The target is immunity protein Imm1 from Pseudomonadota.

Target sequence: MSDVIFVVETEERALTVYPGEAEAVAYCEGLDVEAAVWLFWASDGSPLQPEFTIPNTRGGFIVGNGTYHLVPAAPDHHAPLSEALDEILRLEPNPFFGSLGDIRTHLRRDAG

Starting antibody Fv, with heavy chain (HC) and light chain (LC) each numbered sequentially: VH: QVQLQESGPGLVKPSETLSLTCTVSGFSVSEANWHWVRQAPGKGLEWLGVIILLVYTKYNTPFTSRLTISVDTSKNQFSLKLSSVTAADTAVYYCARVKKRALDHWGQGTLVTVSS VL: EIVLTQSPDFQSVTPKEKVTITCRASQSVSNKLHWYQQKPDQSPKLLIKHVSTLVSGIPSRFSGSGSGTDFTLTINSLEAEDAATYYCQQSGRFPYTFGQGTKLEIK

Computed backbone of the complex, before any changes:
């Protein structure tokens, strides 16, 4: 499971696991990312943040999603996934983890 | 029913830290996003910041160096600390819940006066 | 930062009349525009979310419309209890911002 991306939808508190950055970015629109609808973590549970190469567009008539990629988060952006796990209400079906408990175990081993 | 109640000192001296707690009842602090908003006497509403999932905080630009929002899940509470206060920080402080991007529940508000 | 500008700042109105309050955003907020009512010495109360969705328990004389940057709150037949300050608020982008408020008084 090297390189999975953990994504939490912050209002429904649902965790999704993507096979990589490209899949996570494709499902999480730039406007929603900028509004903190989606938070991201790397496979070891370390936080990731968006870095926009094409900014979102918020014109008077036209609203458009920008283009971004994921980079390590600044220390004060958000904390590791292990600190959020008890706030997550469900895990979306995925081929990598069967439960939130499996994710908790995985994060303990990667953290050491 | 969902209820939010602010508590804390009503008077704070300049340069000290303003500290408020919002007690949540009828709803788990772990199931929503929690905001602080303030209103200076006779003025409009000013959004201060949010805590999401215990792990993400966002503060309004003038407050980024002075404001801390935190959650105590064991007490079903979230808190605000604002350091280095001046008379300009005198306001009614509201805690609020966001669901679906709207501030759908508000506390009753607590006036904090910054004065010598 | 997205600035919300309301108009008018103040309006004195007769009961039963239609009242229109506008909110203009400096950048598009899509449909992330909400309206609040605040009576004297009370906390704000959410009236309308996402431009036009009336919150449960709010009288049907309140309605909202608009999109993008231009939004309107309408009170179709003003009641005396509607004397309050009204705020628009956007949640499309951090920081969340409020309009400066519109105070309605009854003649």
């Amino acid at each position: 499971m090297s390189d999975v991306i953990f994504v939490v939808e912050t209002e429904e508190r649902a965790l999704t696991v993507y096979p990589g950055e490209a899949e996570a970015v494709a499902y999480c629109e730039g406007l929603d990312v900028e509004a903190a609808v989606w938070l991201f973590w790397a496979s070891d549970g370390s936080p990731l943040q968006p870095e926009f190469t094409i900014p979102n567009t918020r014109g008077g008539f036209i609203v458009g999603n920008g283009t971004y990629h994921l980079v390590p988060a600044a220390p004060d952006h958000h904390a590791p996934l292990s600190e959020a796990l008890d706030e997550i209400l469900r895990l979306e079906p995925n081929p990598f983890f069967g439960s939130l408990g499996d994710i908790r175990t995985h994060l303990r081993r990667d953290a050491g | 029913q969902v209820q939010l109640q602010e508590s804390g000192p009503g008077l704070v001296k300049p340069s000290e830290t303003l500290s408020l707690t919002c007690t949540v009842s009828g709803f788990s602090v772990s199931e929503a996003n929690w905001h602080w908003v303030r209103q200076a006497p006779g003025k409009g509403l000013e959004w201060l910041g949010v805590i999401i999932l215990l792990v993400y905080t966002k503060y309004n630009t003038p407050f980024t160096s002075r404001l801390t929002i935190s959650v105590d899940t064991s007490k079903n509470q979230f808190s605000l600390k604002l350091s280095s206060v001046t008379a300009a920080d005198t306001a009614v402080y509201y805690c609020a819940r966001v669901k679906k991007r709207a501030l759908d529940h508000w506390g009753q508000g607590t006036l904090v006066t910054v004065s010598s | 930062e997205i600035v919300l500008t309301q108009s008018p700042d103040f309006q004195s109105v007769t009961p039963k009349e239609k009242v229109t309050i506008t909110c203009r955003a400096s950048q598009s907020v899509s449909n992330k525009l909400h309206w609040y009512q605040q009576k004297p010495d009370q906390s704000p109360k959410l009236l309308i979310k996402h431009v036009s969705t009336l919150v449960s328990g709010i009288p049907s004389r309140f309605s909202g419309s608009g999109s993008g940057t231009d939004f309107t709150l309408t009170i179709n037949s003003l009641e005396a209890e509607d004397a309050a300050t009204y705020y628009c608020q956007q949640s499309g982008r951090f920081p969340y911002t409020f309009g400066q408020g519109t105070k309605l008084e009854i003649k």

All structures and effects on binding below were computed, and none has been tested by experiment.

Round 1 changed K to H at HC position 100, in CDR-H3. In the model, this variant looked like a far worse binder than the starting design. The lysine had formed a salt bridge with target E12 and a backbone hydrogen bond to target E11, whereas the histidine could not be placed reliably. Being shorter and mostly uncharged, histidine was probably a poor partner for these acidic neighbors.

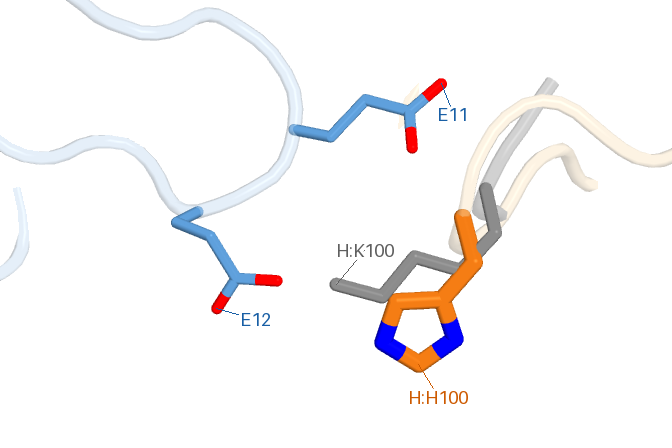
K to H at HC position 100 beside target E11 and E12, with the old side chain gray, the new one orange and target residues blue. The close-ups each come from a single predicted structure, whose polar contacts are dashed; only those that persist from model to model count as bonds in the text.

Round 2 changed R to D at HC position 101. The predicted effect on binding, judged against the starting design, was a reduction. The arginine had rested against target E11 and hydrogen-bonded to it through the backbone. The aspartate's position was uncertain, but a negative charge beside a glutamate would be expected to meet repulsion.

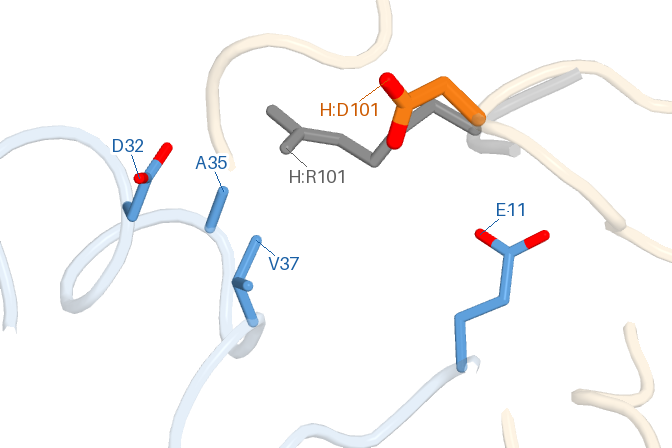
R to D at HC position 101, with target E11, D32, A35 and V37.

In round 3, following L to D at HC position 53, the antibody was predicted to bind far less tightly. This CDR-H2 leucine had nestled among target V8, T10, R13 and E87. No dependable geometry emerged for aspartate, which offers little nonpolar surface and is costly to remove from water.

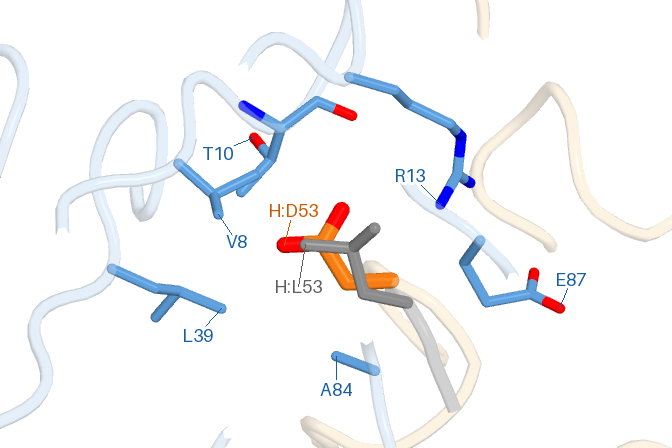
L to D at HC position 53, overlaid on the earlier pose, with target V8, T10, R13 and E87.

Round 4 tried L to E at HC position 53. This edit was expected to weaken the complex greatly. Glutamate reaches farther than aspartate, yet its placement was also unresolved. Together, the results suggested that the site needed hydrophobic packing, and that nearby target R13 could not make an acid welcome.

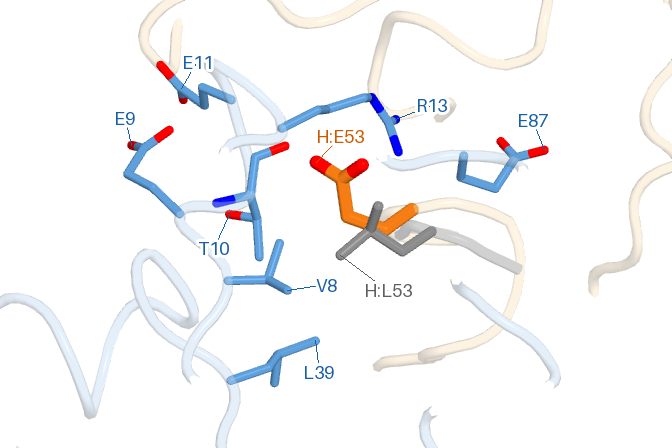
L to E at HC position 53, overlaid on the earlier pose, with target V8, T10, R13 and E87.

Round 5 changed Y to N at HC position 56, also in CDR-H2. One would expect this variant to bind far more weakly than the starting design. The tyrosine had lain against target A36, L39, H77 and H78. The model left asparagine's contacts uncertain, but a small amide presumably could not cover the same surface as an aromatic ring.

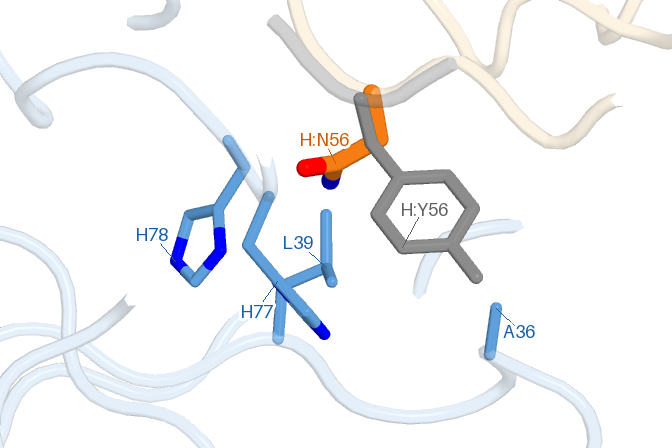
Y to N at HC position 56, overlaid on the earlier pose, with target A36, L39, H77 and H78.

Round 6 changed V to I at HC position 55, and the modeled variant looked like a worse binder. The valine had touched target A79, E83 and A84, with a hydrogen bond joining its backbone to that of A79. Isoleucine had no trustworthy placement. Where backbones approach so closely, even one extra carbon may have been too much.

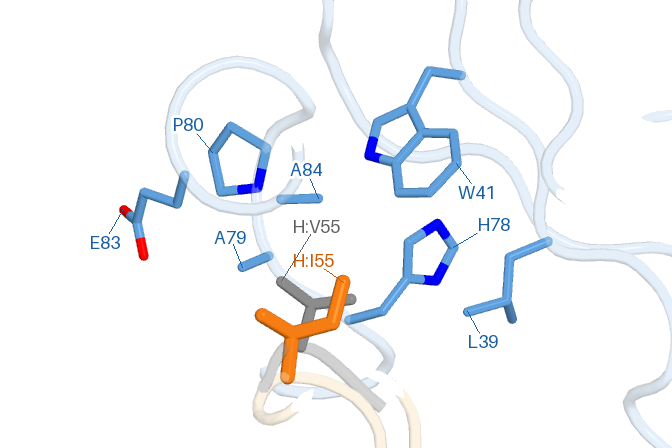
V to I at HC position 55, with target A79, E83 and A84.

Round 7 changed G to K at LC position 92, in CDR-L3. The computed effect on binding was a large reduction. The glycine had only grazed target A35 and R58, and the lysine's position was unclear. Crowding, repulsion from target R58 or loss of a backbone shape suited to glycine could each have contributed.

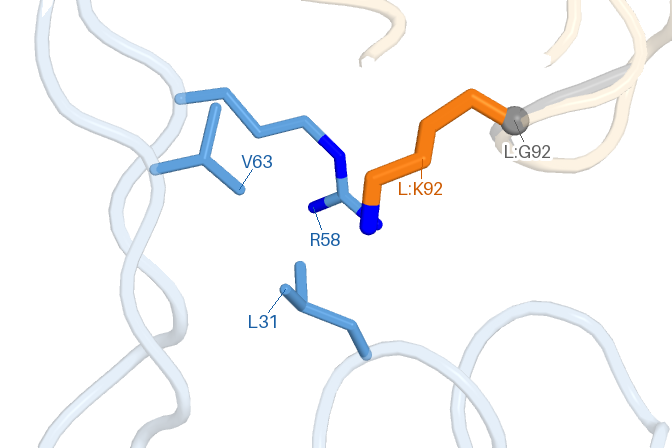
G to K at LC position 92, overlaid on the earlier pose, with target L31, R58 and V63.

In round 8, following L to N at HC position 54 in CDR-H2, the antibody was predicted to bind less tightly. The leucine had leaned on target E87. Asparagine could not be located with confidence, and it may have given up that packing without adding a useful polar contact.

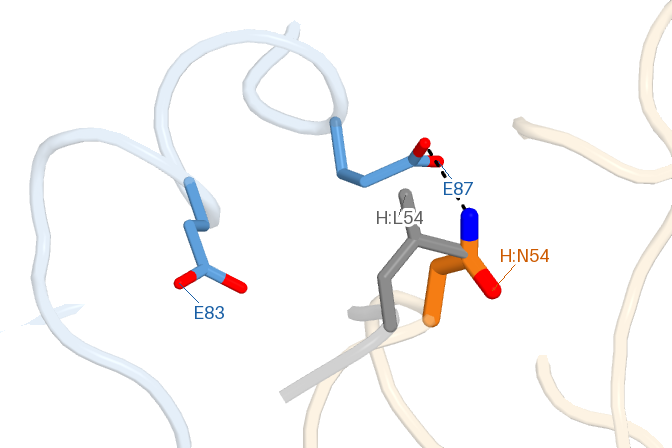
L to N at HC position 54, with target E83 and E87.

Round 9 tried G to R at LC position 92, which was expected to weaken the complex greatly. Glycine's light contact with target A35 and R58 gave way to an uncertain arrangement. Since arginine and lysine are both long and positive, these edits could not separate the effect of size from that of charge.

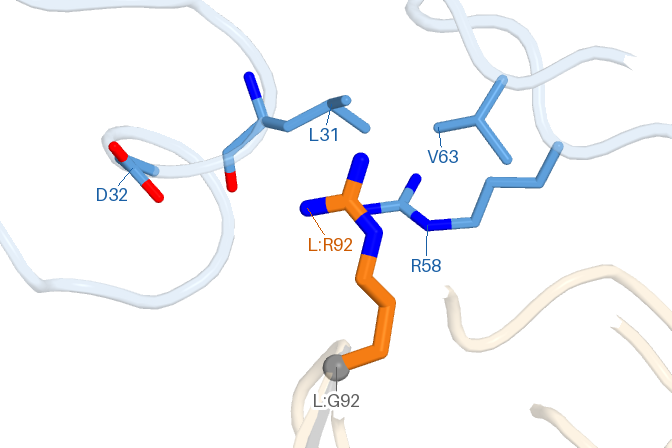
G to R at LC position 92, overlaid on the earlier pose, with target L31, D32, R58 and V63.

Round 10 changed R to H at HC position 101. One would expect this variant to bind far more weakly than the start, which remained the best design so far. Arginine had lain along target E11, while histidine had no well-defined position. Like aspartate, it lacked the reach and steady positive charge that seemed to suit this acidic patch.

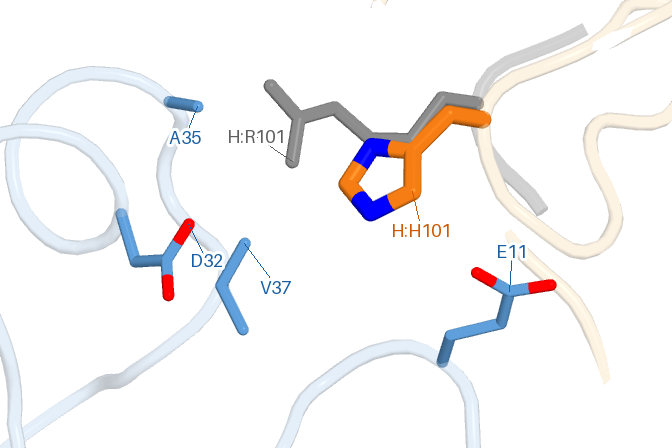
R to H at HC position 101, with target E11, D32, A35 and V37.

Round 11 changed R to P at LC position 93, in CDR-L3. In the model, this variant looked like a far better binder, and it became the best design so far. The arginine had formed a salt bridge with target E34, but had also pressed against the like charge of target R58. Proline kept the packing on R58 without the charge.

Elsewhere, LC S28 gained a backbone-to-backbone hydrogen bond with target G59, while HC K100 and R101 lost their backbone hydrogen bonds to target E11. Relief of repulsion, perhaps helped by a stiffer loop, apparently outweighed these losses and that of the salt bridge.

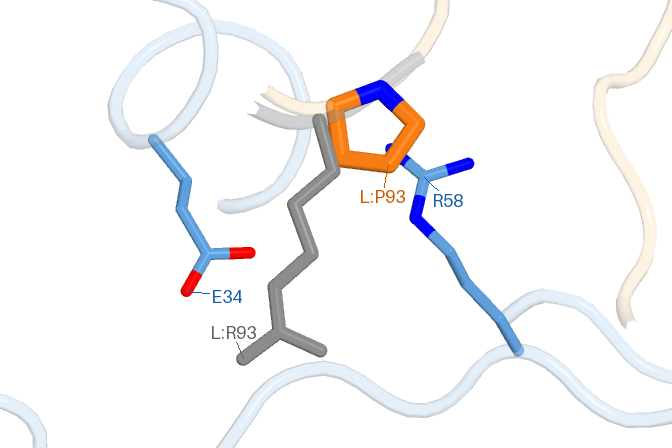
R to P at LC position 93, with target E34 and R58.

Round 12 kept LC P93 and changed L to W at HC position 54. This edit was expected to weaken the complex, and it was dropped. Tryptophan retained the packing on target E87 and added a hydrogen bond to it, and HC K100 regained its backbone bond to target E11. However, HC L53 lost contact with target T10, and HC R101 lost a salt bridge it had been making with target E11. The bulky ring may have shifted the surrounding interface.

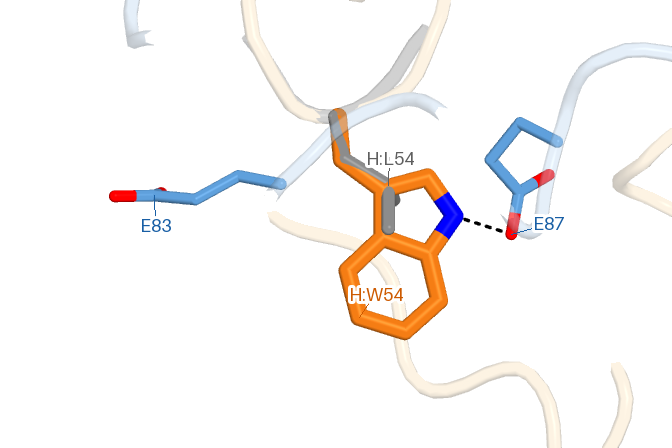
L to W at HC position 54, with target E83 and E87.

In round 13, following N to T at HC position 33 in CDR-H1, the antibody was predicted to bind less tightly, so the asparagine stayed. It had hydrogen-bonded to target R13, whereas threonine merely brushed target T10 and R13. The shorter, branched side chain probably could not put its oxygen where the amide's had been.

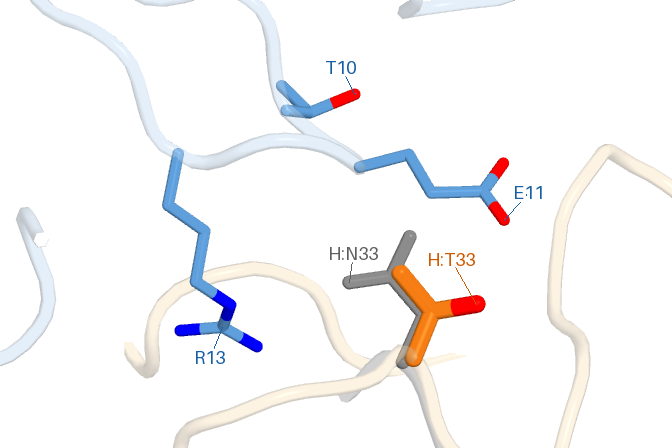
N to T at HC position 33, with target T10, E11 and R13.

Round 14 changed L to R at HC position 54. This edit was expected to strengthen the complex relative to the best design so far, and it was carried forward. Arginine preserved the packing on target E87 and added a salt bridge to it. As with tryptophan, HC K100 regained its backbone bond to target E11 and HC R101 lost its salt bridge there. Considering asparagine and tryptophan too, the ability to hydrogen-bond seemed insufficient here, and the gain likely came from a positive charge on a long, flexible stem.

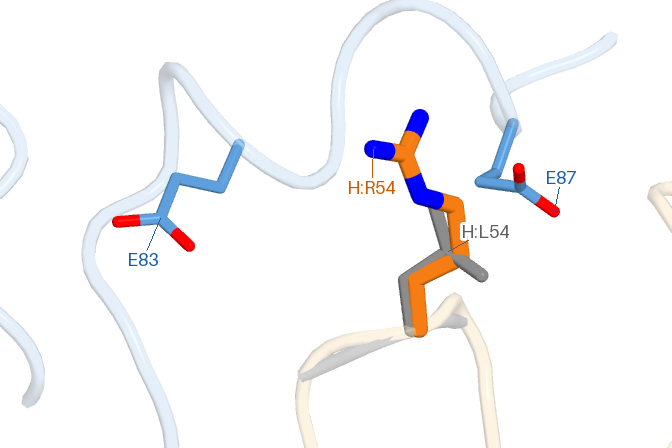
L to R at HC position 54, with target E83 and E87.

Round 15 changed K to Y at LC position 32, in CDR-L1. One would expect this variant to bind more tightly than the best design so far, and the edit was kept. The lysine had made no consistent contact, and tyrosine only skimmed target D32. Meanwhile, HC N33 gained a hydrogen bond to the backbone of target T10. The benefit may have been indirect, since the tyrosine's own contact did little to explain it.

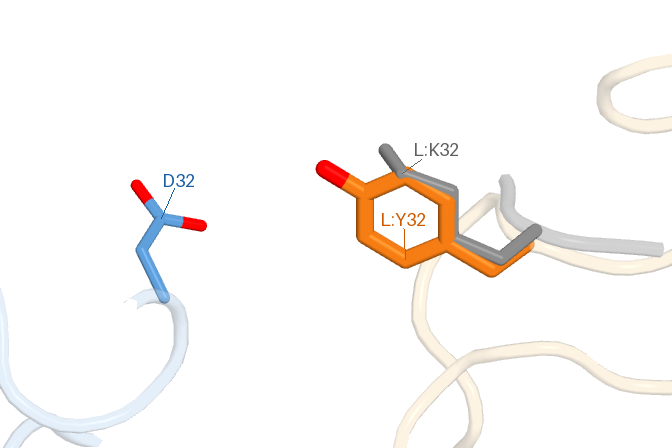
K to Y at LC position 32, with target D32.

The best design overall combined R to P at LC position 93, L to R at HC position 54 and K to Y at LC position 32. It was predicted to bind far better than the start, through a confidently modeled interface.

Final sequence: VH: QVQLQESGPGLVKPSETLSLTCTVSGFSVSEANWHWVRQAPGKGLEWLGVIILRVYTKYNTPFTSRLTISVDTSKNQFSLKLSSVTAADTAVYYCARVKKRALDHWGQGTLVTVSS VL: EIVLTQSPDFQSVTPKEKVTITCRASQSVSNYLHWYQQKPDQSPKLLIKHVSTLVSGIPSRFSGSGSGTDFTLTINSLEAEDAATYYCQQSGPFPYTFGQGTKLEIK

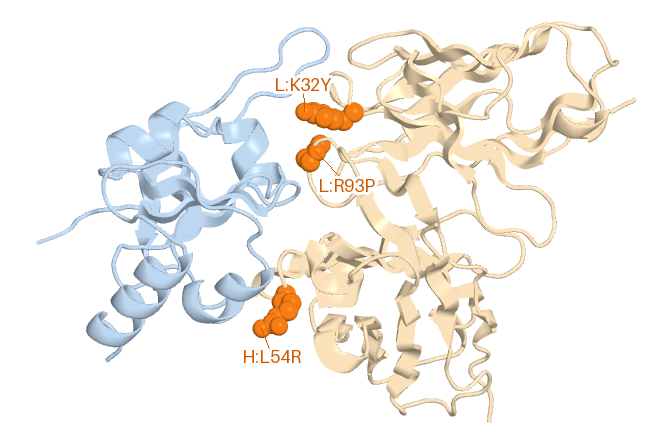
The whole final complex, with the target pale blue, the binder pale orange and side chains that differ from the start as orange spheres.

Against Imm1, the predictions favored a closely packed CDR-H2: hydrophobic HC L53 against target V8 and T10, compact HC V55 at target A79, and aromatic HC Y56 against target L39, H77 and H78. Around it they favored long, positive side chains near acidic ones, with HC R54 at target E87, HC K100 at target E11, and HC R101, which finally paired with target D32. The amide of HC N33 suited target R13 and T10.

On the LC, the predictions favored glycine at 92, uncharged proline at 93 against target R58, and tyrosine at 32. They disfavored positive side chains near target R58, acids at HC 53 or 101, histidine at HC 100 or 101, extra bulk at HC 55, tryptophan at HC 54, and small polar replacements for the packing residues at HC 54 and 56.